Student: The target is a DUF3386 domain-containing protein from Prochlorococcus, possibly just one domain of it: MSELDCKEIFQKAYEKRYTWNPDFGGYSGKCVFSVNSNSYEGEFFLGKDFKPDIQNIDDQDIVKSISSQLFEVAIHRVKRNFEEIHSKNNFNLIKDSNSGIEMIVSGKSEGDKYRIKNNCINMVYRKIHGTIIEIFVQEFLNTGSGFLSKKYTSQQIDPITFKAKTKKLEYEDTFINIGSKDIWLLNSRFIKYLNENQEEEIQKFIFEDLCLLS

The starting design is a 63-residue minibinder: SEDTEDEKDALFGGDLDLYTDEEIVEYLNDDGYDVSLSELSEDASSESKFRVYTYFMRLLFNP

Here is the predicted structure of the unmutated complex.
């Protein structure tokens, strides 16, 4: 049985995540948010500082909902240097199964867990002050220059009791390639969960007419 | 509009409610950022606060 180098395995998957080139100047377009038979339409601008600017929507709770999705996209598309982030971390095997190679972190990010399959990170378990963030990815998009998550779940867990702190959110994302610069942008995001009455509720975000700003 | 949530609540939702500004600065600096608590003070610009909170959100969700 060969020994697995978990840090090397994690680094390969880490570096295969899709990110925007550093010279990307942002983009704009039309945004549509739908929930509970209501629909809200406006325009958005997301420039180099990645601070969303939503126009033509008056309800500030709706503006906040759309802005948070755009911001979430922006922070995940920033390329991060593996050595800068993980040099003080070691990665140790927990389990090697059909679902992938599961590993636990020791060092700076003590107690974090990841699972890698086919050079994709398909499970994230982040122990951060006051919470655990748990993500499972079921489906990926191969852009040719990196992987994007198409279907995934997210939930926060109490780090002391290990009981869920939030409802489980089920995400389905689609992406569109804009131009020859290998720019992939979120086209739609559907977020599904059970409400307090145990009924399915779906938030739908559509981003269309997308234009690069530089 | 007036009397909306501060920029922290408007853009970052409740994710930051679990942390004090002192904790945010401490965690960022432990990860190699070079930020000061004054960058989050009431006197600090909206741009300064947004930048620091953005760094922290990346620490939480894109390590």
């Amino acid at each position: 049985m060969s020994e697995l180098d978990c840090k090397e395995i994690f680094q390969k998957a880490y570096e295969k995540r899709y990110t925007w080139n550093p010279d990307f100047g942002g983009y704009s377009g039309k945004c549509v948010f739908s929930v509970n038979s209501n629909s809200y339409e406006g325009e958005f601008f997301l420039g180099k500082d990645f601070k969303p600017d939503i126009q033509n929507i008056d309800d500030q709770d709706i503006v906040k909902s759309i802005s948070s999705q755009l911001f979430e996209v922006a922070i995940h598309r920033v390329k991060r240097n593996f050595e800068e982030i993980h040099s003080k971390n070691n990665f140790n095997l927990i389990k090697d199964s059909n679902s992938g190679i599961e590993m636990i972190v020791s060092g700076k990010s003590e107690g974090d867990k990841y699972r890698i399959k086919n050079n994709c990170i398909n499970m994230v378990y982040r122990k951060i002050h006051g919470t655990i963030i748990e993500i499972f990815v079921q489906e990926f998009l191969n852009t040719g220059s990196g992987f994007l998550s198409k279907k995934y779940t997210s939930q926060q867990i109490d780090p002391i009791t290990f009981k869920a702190k939030t409802k489980k959110l089920e995400y389905e994302d689609t992406f569109i390639n804009i131009g020859s610069k290998d720019i992939w942008l979120l086209n739609s995001r559907f977020i599904k969960y059970l409400n307090e009455n145990q009924e399915e509720e779906i938030q739908k975000f559509i981003f269309e007419d997308l234009c690069l700003l530089s | 509009s007036e009397d909306t949530e501060d920029e922290k609540d408007a853009l970052f939702g409740g994710d930051l409610d679990l942390y004090t500004d002192e904790e945010i600065v401490e965690y960022l600096n432990d990860d190699g950022y070079d930020v000061s608590l004054s960058e989050l003070s009431e006197d600090a610009s909206s741009e300064s606060k947004f930048r620091v909170y953005t760094y922290f959100m990346r620490l939480l969700f894109n390590p």

How does it sit on the target?

Tutor: Its placement is uncertain, so no contacts can be assigned. All structures and binding outcomes here are predictions, with no experimental measurements behind them. Each trial is compared with the reference, the best design so far, which is initially this one.

Student: Does M57I, in the binder's third helix, weaken or strengthen its grip?

Tutor: It is predicted to weaken it. Neither version has a reliable placement, so contacts cannot explain why.

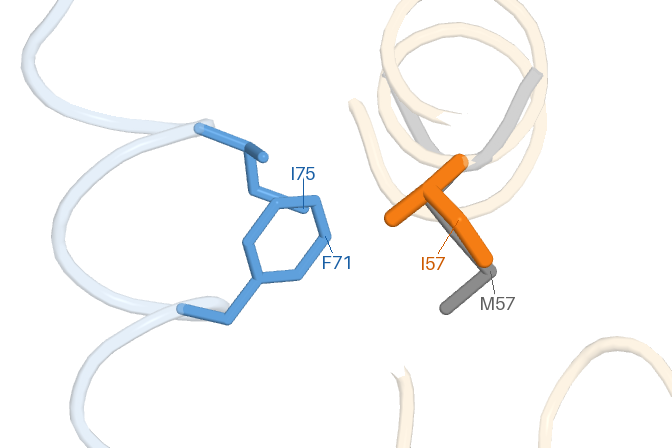
M57I near target F71 and I75, with the old side chain gray, the new one orange and target residues blue. Only one of the repeated predictions is pictured each time, with dashes for its possible hydrogen bonds; the discussion ignores those that don't recur across predictions.

Student: Is L11N, in the first helix, likely to make the binder stickier?

Tutor: No, it is expected to be less sticky. The placement stays unresolved, though asparagine is more polar than leucine and less suited to helices, which may matter.

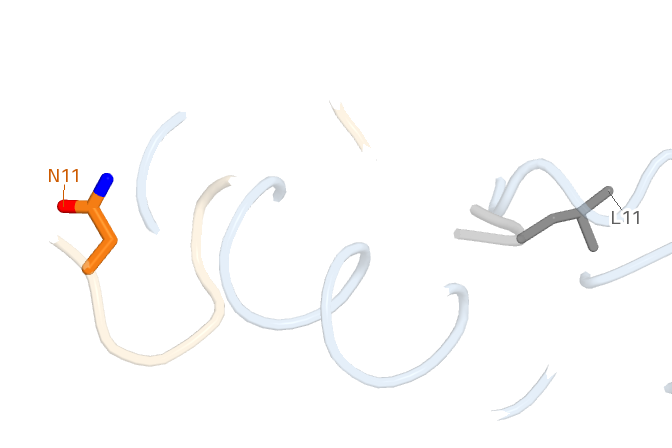
L11N, with the old binder overlaid on the new pose and no target residue close enough to draw.

Student: Would you rate T4S, in the binder's opening loop, as positive, negative or null for affinity?

Tutor: Null, by prediction. Removing a methyl group leaves the binder's position just as uncertain, and the starting design remains the reference.

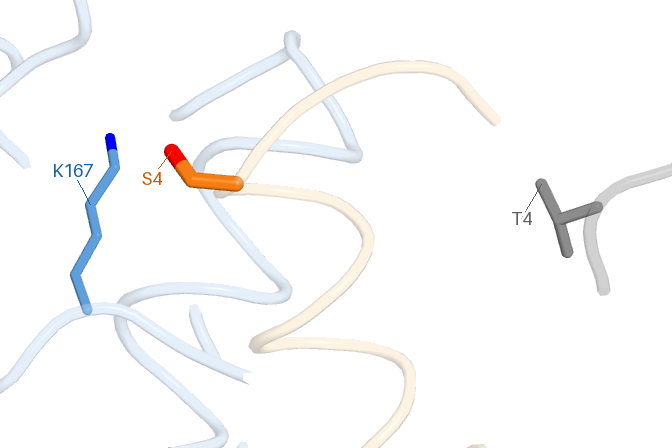
T4S near target K167, with the old binder overlaid on the new pose.

Student: Binder R58, in the third helix, has no assignable contacts either. What's the likely effect of R58I?

Tutor: A large predicted gain in binding, and this becomes the reference. The binder now has a defined placement, with I58 against target I75, V78 and R80 and its backbone hydrogen bonded to R80. Isoleucine probably suits this partly nonpolar patch, where arginine would bring its positive charge close to another.

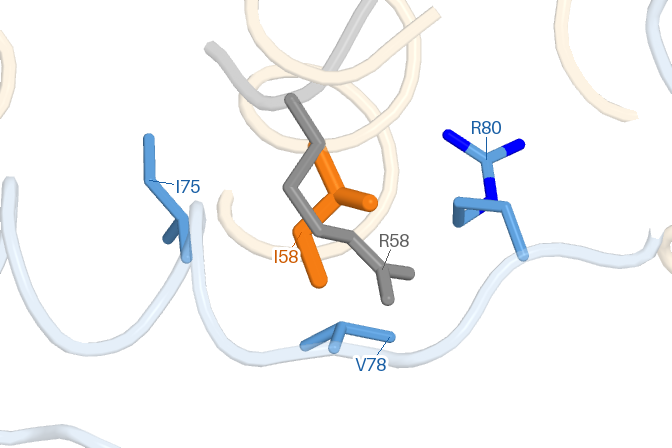
R58I with target I75, V78 and R80.

Student: Binder D9, in the first helix, makes no consistent contact. Does D9E reduce how well the binder holds on?

Tutor: No, the modelled hold is about the same. Glutamate keeps the charge and adds length, but finds no lasting partner either.

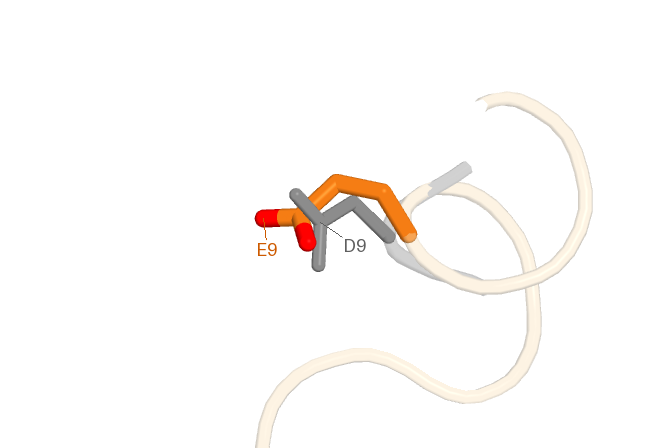
D9E, with no target residue close enough to draw.

Student: Binder loop residue L18 rests against target H129. Does L18D reduce affinity?

Tutor: No, it leaves predicted affinity about as is. Aspartate still touches H129, and binder D31 gains a salt bridge to target R80. Position 18 apparently need not be hydrophobic. The reference still carries only R58I.

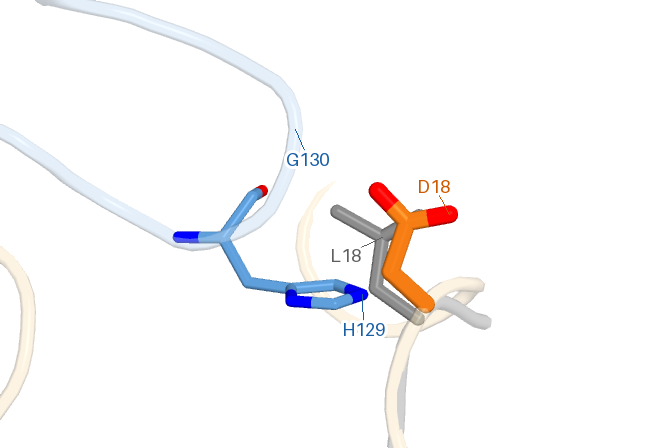
L18D with target H129 and G130.

Student: N62, in the binder's terminal loop, hydrogen bonds to target R17 and the backbones of I75 and V78. It also touches H76 and R80, and its own backbone bonds to R80. Does N62D weaken or strengthen the grip?

Tutor: It greatly weakens the predicted grip, and the placement becomes uncertain. Aspartate is similar in size but lacks the amide's hydrogen bond donor, so it probably cannot satisfy the target's backbone carbonyls.

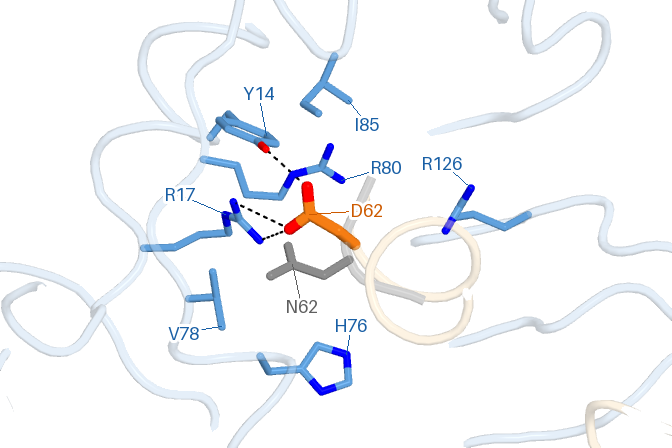
N62D amid target residues including R17, H76, V78 and R80.

Student: D3, in the binder's opening loop, has no regular partner on the target. Is D3I likely to make it stickier?

Tutor: Yes, it is predicted to be stickier, and D3I joins the reference. I3 has no regular partner either. Elsewhere, binder D6 and D9 now touch target K64, D6 with a salt bridge, while binder F50 leaves target F71. The benefit may be indirect, perhaps through a shift of the first helix.

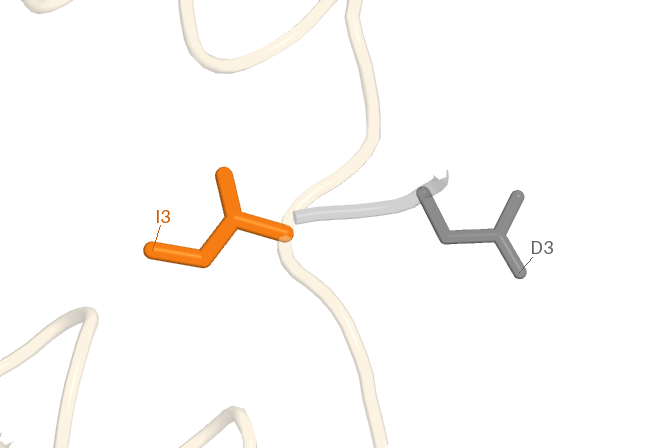
D3I, with the old binder overlaid on the new pose and no target residue close enough to draw.

Student: Binder F12, in the first helix, lies against target F71. Is F12I positive, negative or null for affinity?

Tutor: Negative, as computed. I12 still touches F71, and binder F50 regains contact with it, but binder D6 loses its interactions with target K64. A flat aromatic ring may fit F71 and position the helix better than a branched side chain.

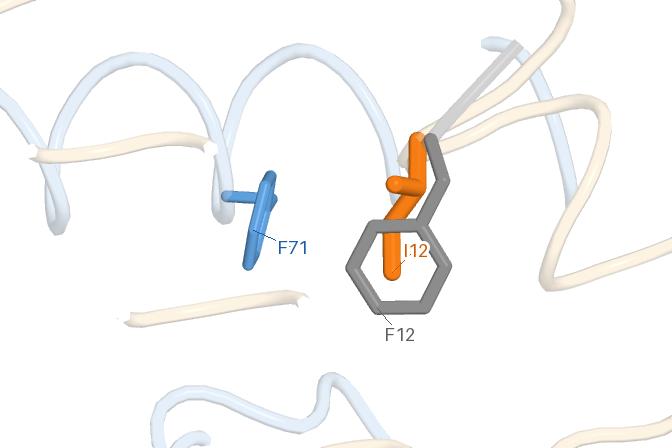
F12I with target F71.

Student: Back at binder N62, with its bonds to target R17, I75, V78 and R80, what's the likely effect of N62H?

Tutor: A large loss in predicted binding. Histidine keeps the V78 backbone bond and touches R80, but trades the other bonds for ones to target Y14 and R126. Binder D31 and Y33 gain contacts with R80, while binder I58 loses its own and P63 loses its bond to Y14. The ring probably cannot reproduce the amide's geometry and displaces its neighbours.

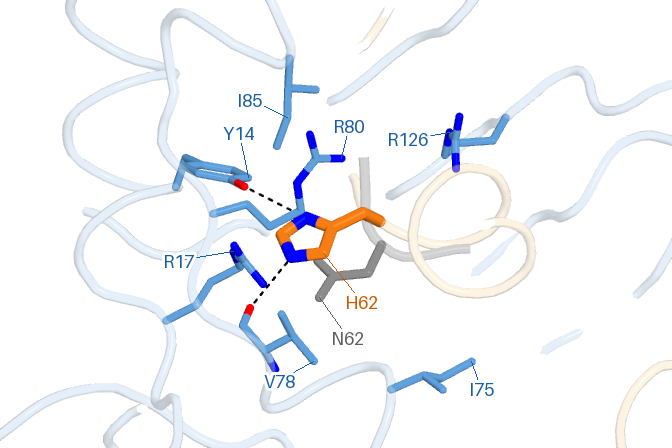
N62H amid target residues including Y14, V78, R80 and R126.

Student: Binder A10, in the first helix, touches target K64. Does A10I loosen the hold?

Tutor: Yes, the modelled hold is reduced. I10 still meets K64, but binder D9 no longer does. The extra bulk may keep the helix from seating closely.

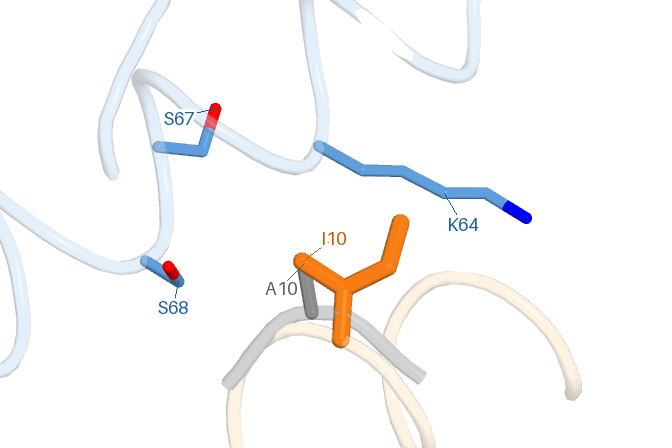
A10I with target K64, S67 and S68.

Student: Binder loop residue Y19 leans on target H129. Does Y19S reduce affinity?

Tutor: No, computed affinity stays about level. Serine hydrogen bonds to H129. Binder D31, F56 and L60 gain contacts with target R80, H129 and I128 respectively, while binder N62 loses target H76. These changes may offset the missing ring, and the reference stays as it is.

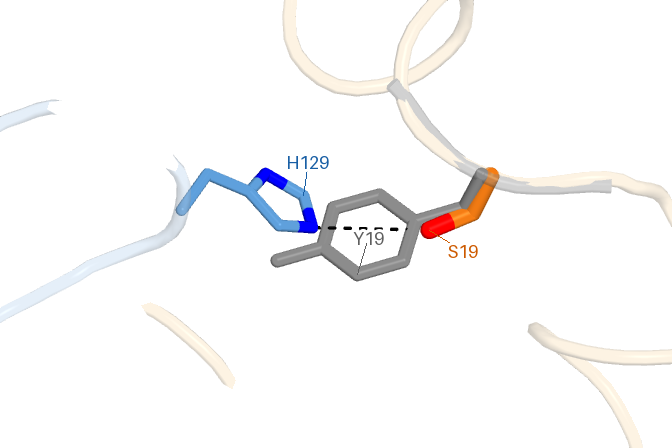
Y19S with target H129.

Student: Does N62Y, replacing the binder amide that bonds to target R17, I75 and V78, weaken or strengthen the grip?

Tutor: It weakens it sharply in the prediction. Tyrosine touches target R17 and H76, bonds to H76's backbone and retains the backbone link to R80, but the amide's bonds are gone. Binder L18, Y19 and L60 gain contacts at target H129 or I128, while binder D9 loses target K64. As with aspartate and histidine, the likely cost is disrupting asparagine's particular network.

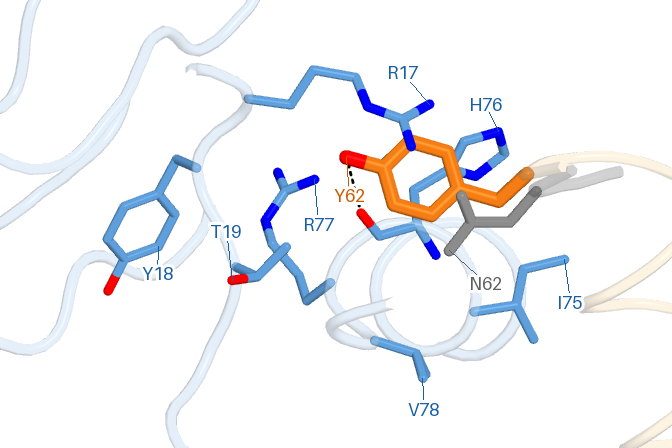
N62Y amid target residues including R17, I75, H76 and V78.

Student: Binder loop residue D15 has no persistent contact. Is D15Y likely to make the binder stickier?

Tutor: Yes, it is expected to be stickier, and the mutation enters the reference. Y15 lies against target I128 and hydrogen bonds to Q156. Binder Y19 and L59 gain hydrogen bonds to target H129 and R126, and binder D31 forms a salt bridge with target R80. Tyrosine seems to suit this mixed surface, offering a long reach, a nonpolar ring and a polar tip.

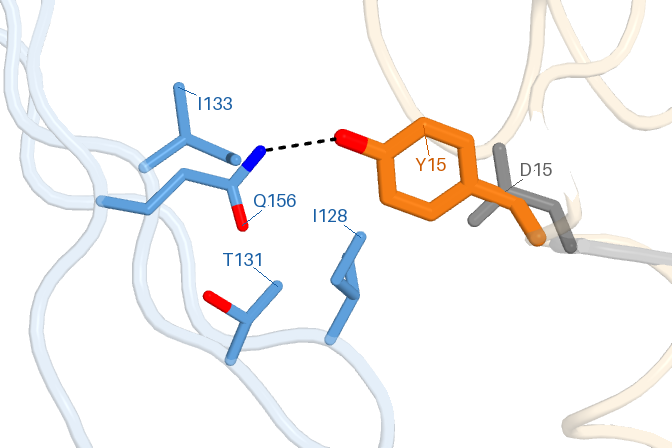
D15Y with target I128, T131, I133 and Q156.

Student: Binder I58 nestles against target I75, V78 and R80. How would you rate I58D for affinity?

Tutor: Strongly negative, by prediction, and the binder no longer has a dependable placement. Even with R80 nearby, a carboxylate probably pays too much to shed water beside nonpolar residues. Both charged residues tried here fare far worse than isoleucine.

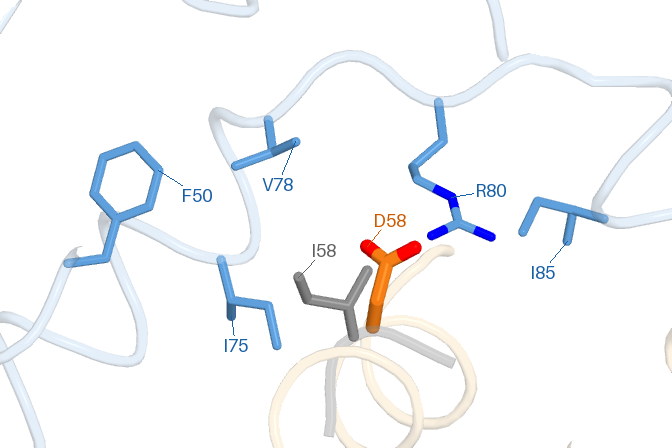
I58D with target F50, I75, V78, R80 and I85.

Student: Binder L59, in the third helix, bonds through its backbone to target R126. What's the likely effect of L59V?

Tutor: No real change in predicted binding. Valine keeps that bond, presumably because it does not involve the side chain. The reference retains leucine.

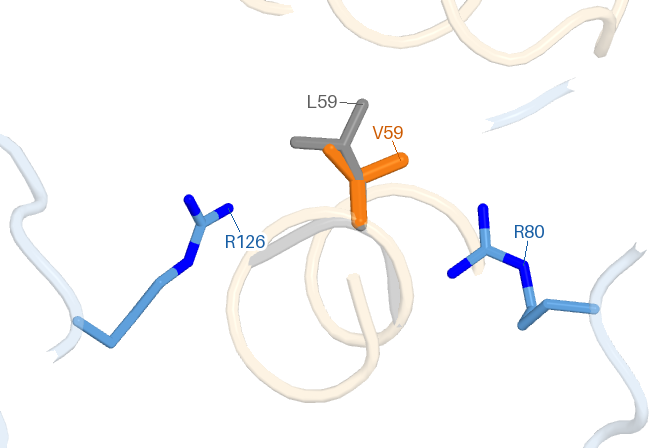
L59V with target R80 and R126.

Student: Which design is best overall?

Tutor: The one carrying D3I, D15Y and R58I. It has a confidently modelled interface and is predicted to bind far better than the start: SEITEDEKDALFGGYLDLYTDEEIVEYLNDDGYDVSLSELSEDASSESKFRVYTYFMILLFNP

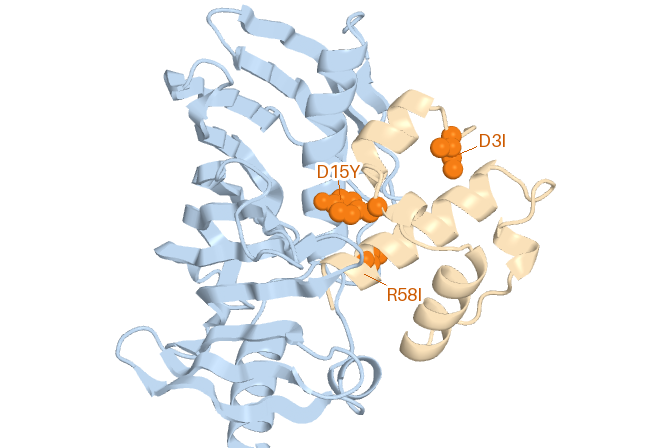
The final complex, with the target pale blue, the binder pale orange and side chains that differ from the start as orange spheres.

Student: What does this target want from a binder?

Tutor: Above all, the predictions favor nonpolar isoleucine at binder position 58, against target I75, V78 and R80, and asparagine at 62, bonding to target R17 and the nearby backbone. They also favor tyrosine at 15 for target I128 and Q156, aromatic phenylalanine at 12 for F71, and small alanine at 10 beside K64. Binder L11 and M57, both touching target F71 in the final model, are worth keeping, and I3 appears to help indirectly.

Positions 4, 9, 18, 19 and 59 tolerate the mutations tried. The predictions argue against charge at 58, extra bulk at 10, losing the ring at 12, and exchanging the amide at 62 for an acid or a ring.